Minibinder variants against a bacterial KilA-N domain protein

The target is a KilA-N DNA-binding domain-containing protein from bacteria.

Target sequence: MDIQAIQQIIFYVRGQRVILDFHLAELYEVETKILKQAVRRNIERFPDDFMFELTKDEINSLIHNIRSQSVIFNWPSITYTPFAFTEQGVAMLSSVLRSERAIKVNI

Starting binder: MSSLEKIKKYLKKEFKKLGFNLTDKQVEIAVDALFMAAIFYFPEEPGKAIKKDPEKFAKRFSKKFGKKAIKFFEKLEQ

Predicted complex (target, then binder):
């Protein structure tokens, strides 16, 4: 696996570092659907500075930036707009997943 | 002492400074959250970075997320 491809899971959106829901799902080795359901059950724990939904313009900007950097990255074939998680959002998501489903980070 | 035990020890110490005594379950949750947050700065090998200086990562985690984690833990125990 290309180590640079692994490094491409961190994006800058709205001046913040974020990780997208489908990349977090891959890291937790769960379906994105399962991750999103856990978030929805705990939506009060994810204010806008923890998690937000990307706009279509933001998605298009990310795709164009990836191609301009000559990095091979496949945007998943999905019909929804992804949730973006900040550092605090990822910490909260990890806490929720660990407490509800006994899902451990595989690091 | 293993790297994991060191991280747990430092997390308990840092949260105690905030006035909160982590249970064993809560410290495990905090460790997992700490590892995931470290991805933002060390996406290739966050575990290796944490092992190098576990106290630094525990202090940073407590400073940035400690109060919010305490609120989460208090509601979880209710």
């Amino acid at each position: 696996m290309d180590i640079q491809a692994i490094q491409q899971i961190i994006f800058y959106v709205r001046g913040q570092r974020v990780i997208l829901d489908f990349h977090l799902a891959e890291l937790y080795e769960v379906e994105t659907k399962i991750l999103k359901q856990a978030v929805r059950r705990n939506i009060e724990r994810f204010p806008d500075d923890f998690m937000f939904e990307l706009t279509k313009d933001e998605i298009n900007s990310l795709i164009h930036n990836i191609r301009s950097q000559s990095v091979i990255f496949n945007w998943p074939s999905i019909t929804y707009t992804p949730f973006a998680f900040t550092e605090q959002g990822v910490a909260m998501l990890s806490s929720v997943l660990r407490s509800e489903r006994a899902i451990k980070v595989n690091i | 002492m293993s790297s994991l035990e060191k991280i747990k020890k430092y997390l308990k110490k840092e949260f105690k400074k905030l006035g909160f005594n982590l249970t064993d379950k809560q410290v495990e949750i905090a460790v997992d959250a700490l590892f995931m947050a470290a991805i933002f700065y060390f996406p290739e090998e966050p575990g290796k970075a944490i092992k190098k200086d576990p106290e630094k990562f525990a202090k940073r985690f407590s400073k940035k997320f400690g109060k919010k984690a305490i609120k989460f833990f208090e509601k979880l125990e209710q």

All structures here are computed, and every statement about binding is a prediction drawn from a modelled interface, with nothing measured.

The first variant of the binder is Met36Gly/Ala37Arg/Arg60Ile. Met36 lies against target Tyr28, Val90, Ser94 and Val105, Ala37 touches target Glu87, and Arg60 forms a salt bridge with that glutamate. The result is probably a predicted loss, so the starting design remains the running best. The variant cannot be placed reliably on the target. Glycine removes a hydrophobic side chain and tends to destabilise helices, while isoleucine cannot pair with an acid.

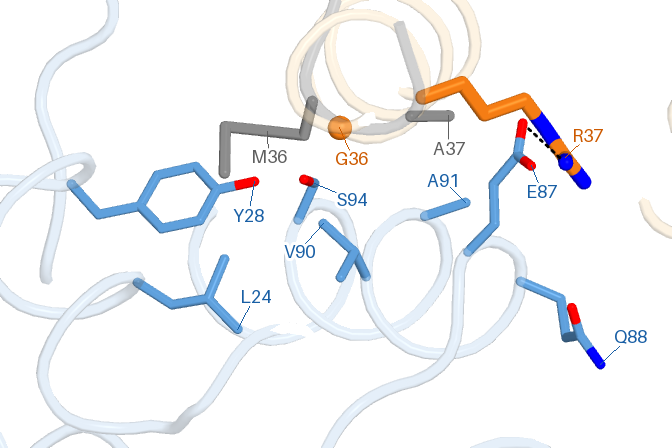
Met36Gly and Ala37Arg near target Tyr28, Glu87 and Val90, with old side chains gray, new ones orange and target residues blue. These views use one predicted model apiece and draw its polar contacts as dashes; the text goes by what most predictions agree on, which may be fewer bonds.

Asp32Glu/Gly47Leu/Lys64Glu alters both ends of the interface. The binder's Asp32 has a salt bridge to target Arg98 and a backbone hydrogen bond with target Ser94, Gly47 grazes target Ile107, and Lys64 pairs with target Glu87. Predicted affinity is lower, and the binding mode is uncertain. Charge reversal is a likely contributor, since Glu64 would face another acid.

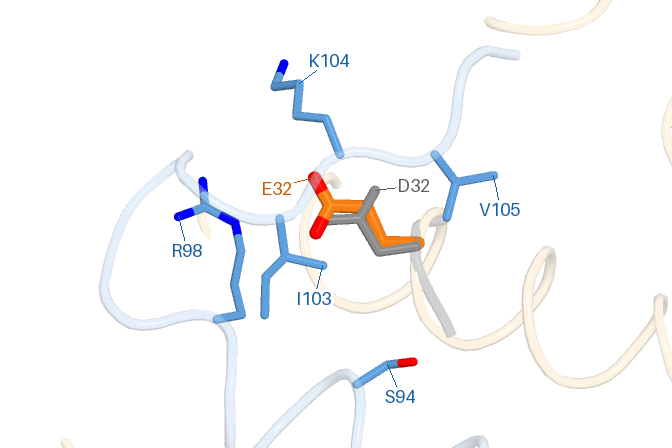
Asp32Glu beside target Ser94 and Arg98.

In Ala33Ile/Arg60Ser/Lys75Arg, the outgoing Ala33 sits against target Ala91 and makes a backbone hydrogen bond with target Ser94. Binder Arg60 pairs with target Glu87, and binder Lys75 just reaches target Arg45. The variant is predicted to bind more weakly and has no dependable placement. A branched isoleucine may crowd the close approach at position 33, and serine gives up the salt bridge.

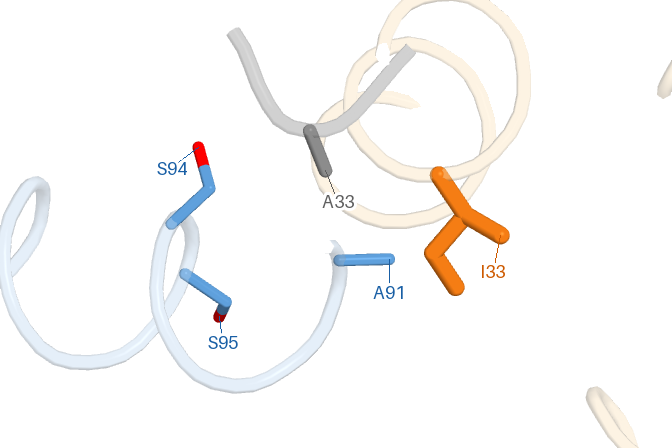
Ala33Ile next to target Ala91, Ser94 and Ser95.

Phe40Tyr/Glu44Leu/Phe61Trp changes a residue surrounded by target Arg17, Val18, Ile19, Thr86, Glu87 and Val90, the binder's Phe40. Binder Glu44 and Phe61 only brush target Gln7 and Ala91, respectively. This is a large predicted loss, with no clear binding mode. The pocket may have no room or partner for tyrosine's hydroxyl, although the bulkier Trp61 could also disturb the binder's fold.

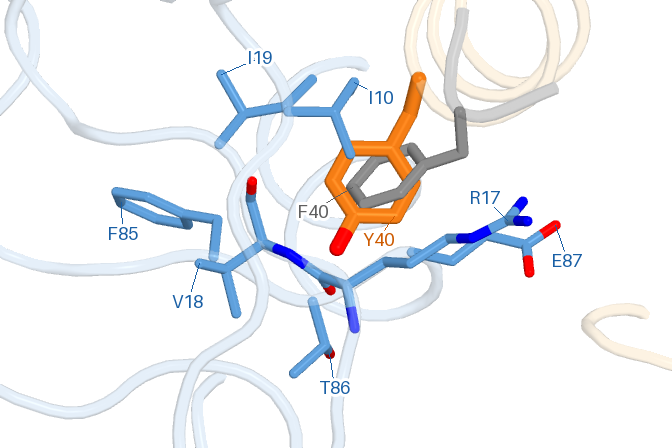
Phe40Tyr, overlaid on the earlier pose, among target Arg17, Val18, Ile19 and Glu87.

Asp32Glu/Phe35Leu/Phe61Glu replaces the aspartate that pairs with target Arg98, a phenylalanine resting on target Ile107, and another at the edge of target Ala91. The modelled interface deteriorates sharply, and the binder's position becomes doubtful. Because binder Phe61 has so little target contact, it may serve mainly to support the fold, a job for which a charged glutamate is poorly suited.

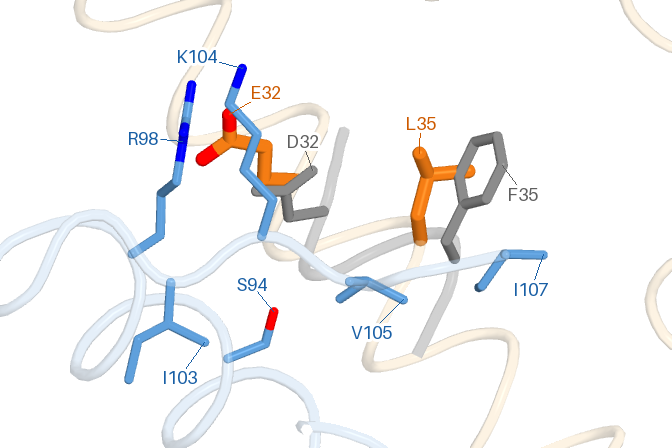
Asp32Glu and Phe35Leu, overlaid on the earlier pose, near target Arg98 and Ile107.

Gly47Arg/Phe72Val/Leu76Lys involves the binder's third and fourth helices. Phe72 covers target Arg45, Met92, Ser95 and Val96, while Gly47 and Leu76 lightly touch target Ile107 and Ser99, respectively. The variant is predicted to bind more weakly, and its placement is unresolved. Valine probably covers too little of the surface that the aromatic ring spans, though the added positive charges may also matter.

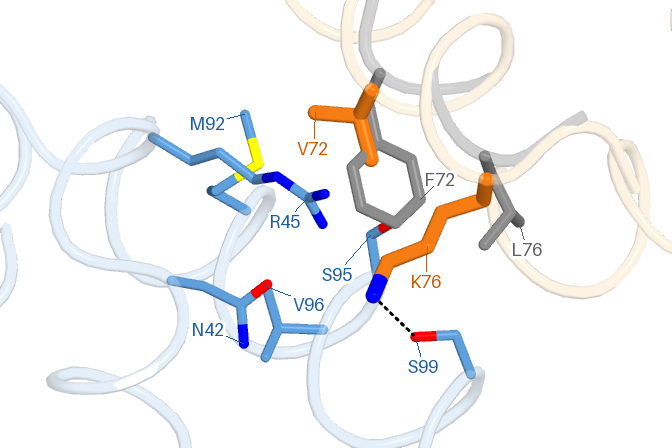
Phe72Val and Leu76Lys near target Arg45, Met92, Val96 and Ser99.

Ile39Leu/Glu44Gln changes two binder residues with marginal contacts. Ile39 skims target Ile9, Ile10, Ile19 and Leu27, and the loop residue Glu44 skims target Gln7. Predicted affinity is higher, and this variant becomes the running best. Leu39 now rests firmly against target Ile19, whereas Gln44 has no persistent contact in this model. Leucine branches farther from the backbone and suits a helix, which may help it reach this hydrophobic patch, but its effect is not separated from that of the glutamine.

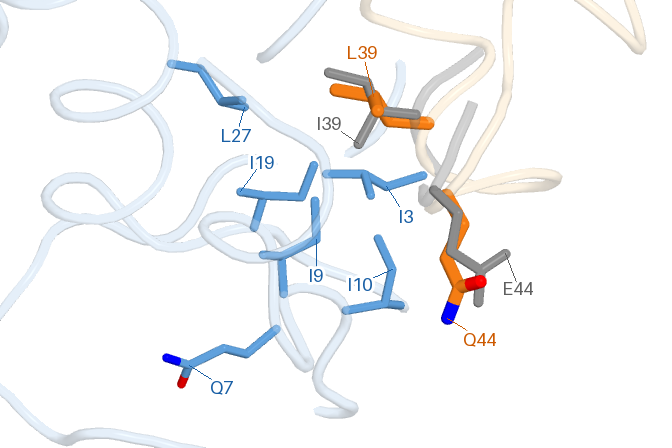
Ile39Leu and Glu44Gln with target Gln7, Ile9, Ile10 and Ile19.

On that new background, Asp32Gln/Lys68Met replaces the binder's salt bridge partner for target Arg98 and a lysine lying along target Phe50. Predicted affinity is far lower, and no trustworthy arrangement emerges. Glutamine is neutral, so the loss of the charge pair is a plausible cause. A contribution from Met68 cannot be excluded.

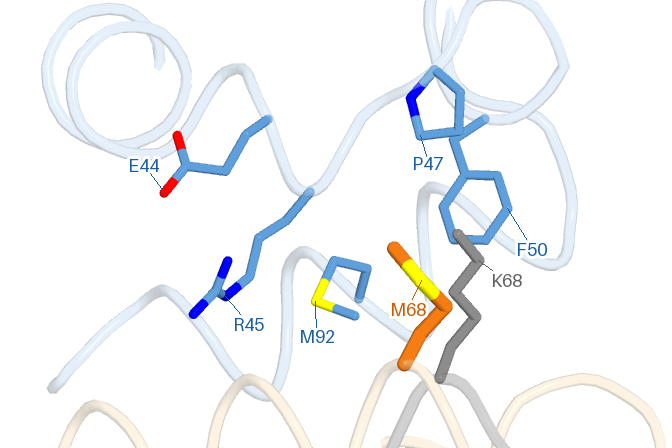
Lys68Met near target Arg45, Phe50 and Met92.

Lys64Arg/Phe65His/Lys68Asn reworks the binder's fourth helix. Lys64 pairs with target Glu87, Phe65 contacts target Ala91 and Met92, and Lys68 lies along target Phe50. The modelled interface improves, and all three replacements pass into the running best. Arg64 keeps the salt bridge, while His65 hydrogen-bonds to target Glu87 and fits against target Gln88 and Ala91. Asn68 makes only glancing contacts, and binder Tyr41 and Leu76 lose their packing with target Arg17 and Ser99. A ring that can also form hydrogen bonds may suit this partly polar site better than phenylalanine does.

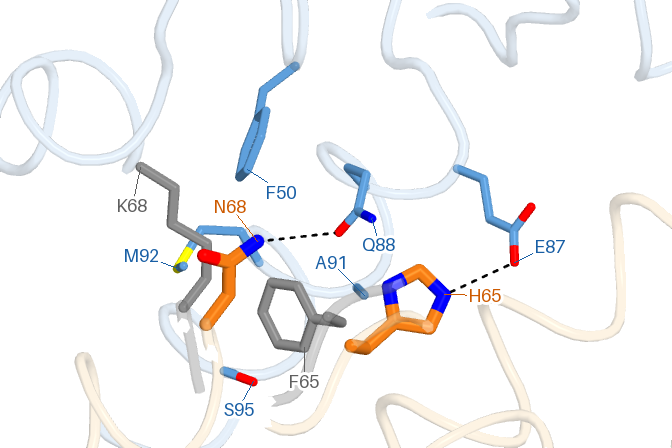
Phe65His and Lys68Asn near target Phe50, Glu87, Gln88 and Ala91.

Phe40His/Tyr41Gln changes neighbouring aromatics on the binder's second helix. Phe40 fills its pocket, now also touching target Ile10 and making a backbone hydrogen bond with target Arg17, and Tyr41 hydrogen-bonds to target Glu87. A large predicted loss follows, with the binding mode left undefined. Histidine is probably too polar for a pocket lined with isoleucines and valines, and glutamine may not reproduce the reach of tyrosine.

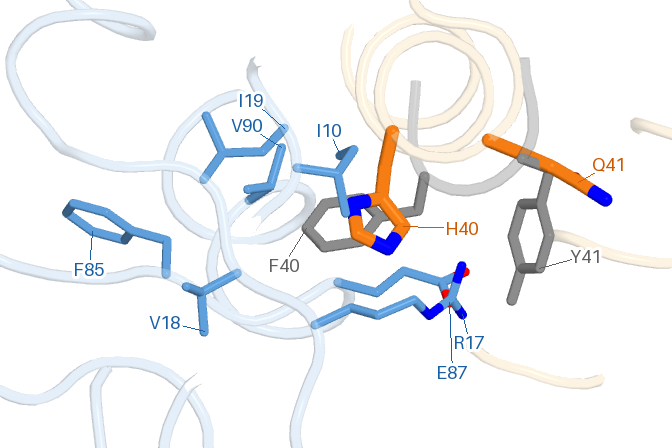
Phe40His and Tyr41Gln, overlaid on the earlier pose, near target Arg17, Ile19 and Glu87.

Phe40Met/Glu45Phe/Phe61Val replaces the same pocket residue, along with binder Glu45, which has no lasting target contact, and binder Phe61, which grazes target Ala91. The variant is predicted to bind much more weakly and cannot be positioned with confidence. Methionine is hydrophobic but lacks a flat, rigid ring, so shape may matter as well as polarity. Val61 could also leave a gap within the binder.

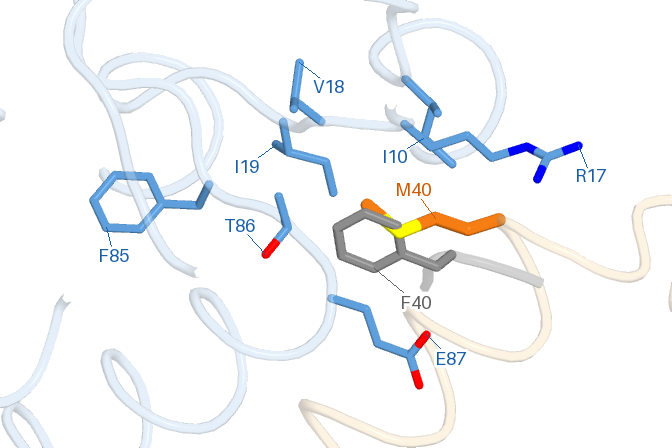
Phe40Met among target Ile10, Arg17, Val18 and Ile19.

Ala33Thr/Met36Leu/Phe40Tyr runs along one face of the second helix. Ala33 meets target Ala91 and Ser94, Met36 meets target Tyr28, Val90 and Ser94, and Phe40 occupies the pocket by target Ile19. The modelled interface deteriorates severely, leaving no reliable placement. Tyr40 has now appeared in two large predicted losses with different companions, which casts suspicion on its hydroxyl. Threonine may also be too bulky at position 33.

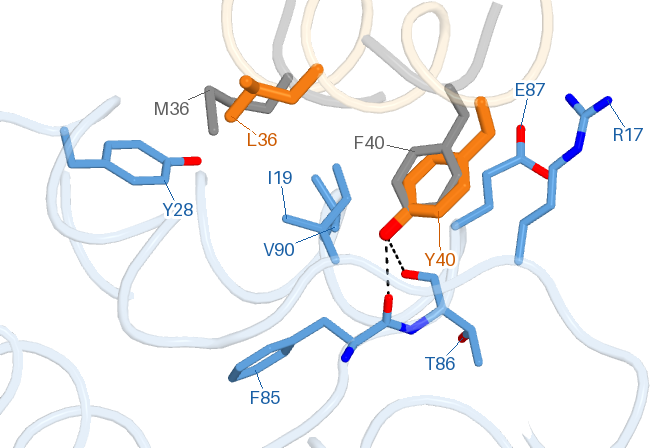
Phe40Tyr and Met36Leu near target Ile19, Tyr28, Glu87 and Val90.

Pro43Tyr/Leu76Trp introduces two large aromatics. The binder's Pro43 sits in a loop against target Ile9, and its Leu76 just reaches target Ser99. Predicted affinity is much lower, and the complex has no well-defined arrangement. Proline may hold the loop in a useful shape, or either new ring may be too large for its surroundings.

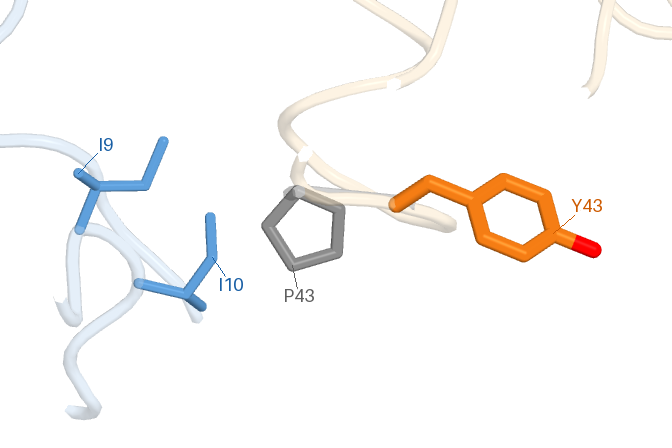
Pro43Tyr, overlaid on the earlier pose, beside target Ile9 and Ile10.

In Met36Leu/Gln44Pro/Phe72Val, the outgoing Met36 contacts target Tyr28, Val90 and Ser94. Binder Gln44 touches target Ile6 in the current model, and binder Phe72 spans target Arg45, Met92, Ser95, Val96 and Ser99. The outcome is a large predicted loss. Leu36 gains target Leu24 and Ile103 but leaves Ser94, Pro44 meets target Gln7, and Val72 no longer reaches target Val96 or Ser99. Elsewhere, binder Glu28 loses a salt bridge to target Arg98, binder Asp32 loses its backbone hydrogen bond with target Ser94, and binder Lys75 approaches the like-charged target Arg45. The binder seems to shift in a way that its new contacts do not make up for.

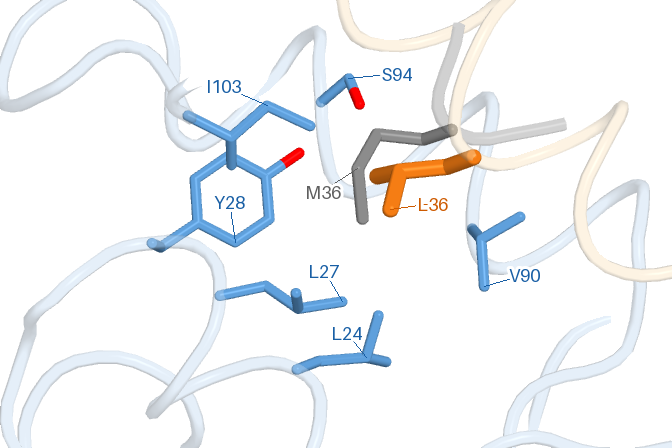
Met36Leu among target Leu24, Tyr28, Val90 and Ile103.

Lys25Phe/Asp32Glu/Ala69Leu changes two binder residues without stable target contacts, Lys25 and Ala69, together with Asp32, which engages target Ser94 and Arg98. The variant is predicted to bind more tightly and takes over as the running best. Phe25 lies on target Ser99 and Ala102, and Leu69 brushes target Ser95. Glu32 stays against target Arg98 but forms its salt bridge with target Arg101. The added aromatic surface and the longer acid are both plausible contributors. Glu32 also appears in two earlier predicted losses, which may therefore owe more to the replacements that accompanied it.

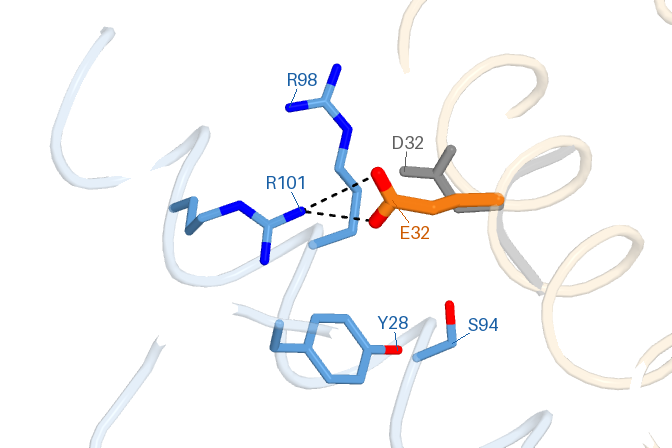
Asp32Glu with target Ser94, Arg98 and Arg101.

Ala33Pro/Leu39Ile/Asp53Asn replaces the alanine facing target Ala91 and Ser94, the leucine touching target Ile19, and an aspartate away from the interface. The variant is predicted to bind far more weakly. Pro33 contacts target Ala91, Ser94 and Ser95 without the backbone hydrogen bond, Ile39 returns to faint contacts, and Asn53 makes none. Binder Phe25, Ile29 and Phe40 lose target Ser99, Ser95 and Ile10, respectively, although binder Pro43 gains target Ile6. Proline lacks an amide hydrogen and may distort the helix that carries much of the interface.

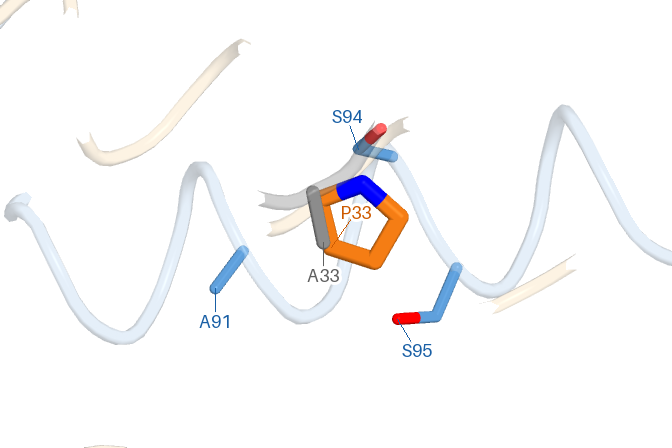
Ala33Pro against target Ala91, Ser94 and Ser95.

Lys9Leu/Ala33Pro/Lys48Glu combines the same replacement opposite target Ala91 with changes to two binder lysines that have no regular target contact. Predicted affinity is lower. Leu9 and Glu48 stay clear of the target, Pro33 again lacks the hydrogen bond, and binder Phe25 and Ile29 again lose target Ser99 and Ser95. The repeated pattern implicates proline. This predicted loss is smaller than the preceding one, consistent with a benefit from keeping Leu39, though the variants differ elsewhere too.

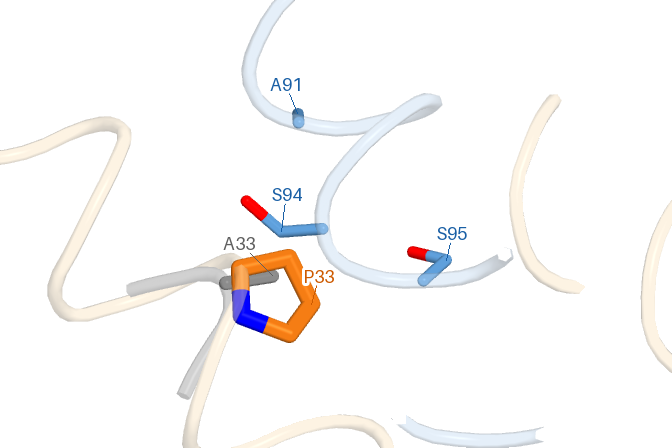
Ala33Pro beside target Ala91, Ser94 and Ser95.

Asn21Glu/Lys48Glu/Phe57Glu puts glutamate at three binder positions, none of which consistently touches the target. Predicted affinity is about unchanged, and the running best is retained. The new side chains also stay off the target, which probably explains the tolerance. Binder Arg64 adds packing against target Glu87 but also comes near the like-charged target Arg17.

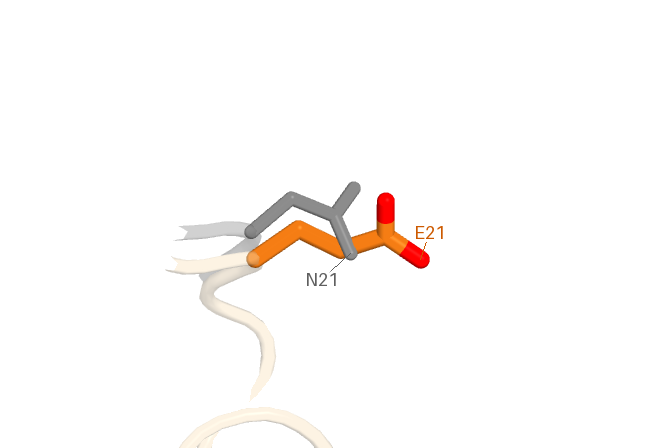
Asn21Glu, with no target residue close enough to be drawn.

The best design overall carries Lys25Phe/Asp32Glu/Ile39Leu/Glu44Gln/Lys64Arg/Phe65His/Lys68Asn/Ala69Leu. It is predicted to bind far more tightly than the starting design, and its interface is modelled with confidence.

Final binder: MSSLEKIKKYLKKEFKKLGFNLTDFQVEIAVEALFMAALFYFPQEPGKAIKKDPEKFAKRFSKRHGKNLIKFFEKLEQ

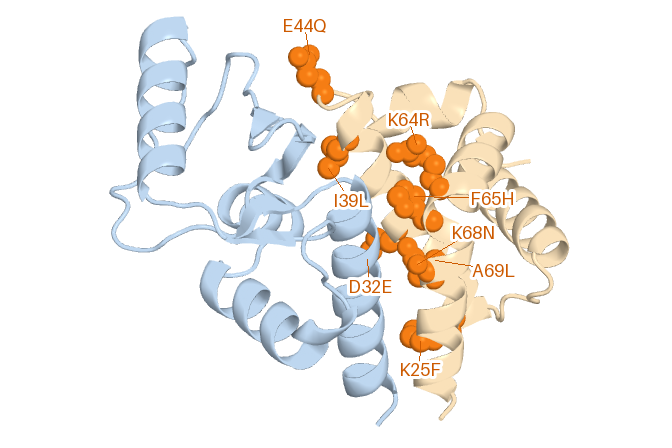
The final complex, with the target pale blue, the binder pale orange and side chains that differ from the start as orange spheres.

The predictions favor a binder whose second helix lays a hydrophobic face along the target. Binder Phe40 fills the pocket around target Ile10, Val18, Ile19 and Val90, supported by Leu39, Met36 and the loop residue Pro43. Position 33 appears to need a small, helix-friendly alanine opposite target Ala91 and Ser94. Binder Phe25, Ile29 and Phe72 extend the nonpolar coverage over the target's stretch from Met92 to Ala102.

Two polar sites complete the modelled interface. Target Arg98 and Arg101 favor an acid at binder position 32. Target Glu87 and Gln88 favor a positive charge and hydrogen bond donors, supplied by binder Arg64, His65 and Tyr41.

The predictions argue against tyrosine, histidine or methionine at binder position 40, proline or branched side chains at 33, glycine or leucine at 36, a neutral residue at 32, an acid at 64 and valine at 72. They also suggest keeping binder Phe61, despite its slight target contact. Every variant combines several replacements, so these preferences are inferences, best supported where a pattern recurs.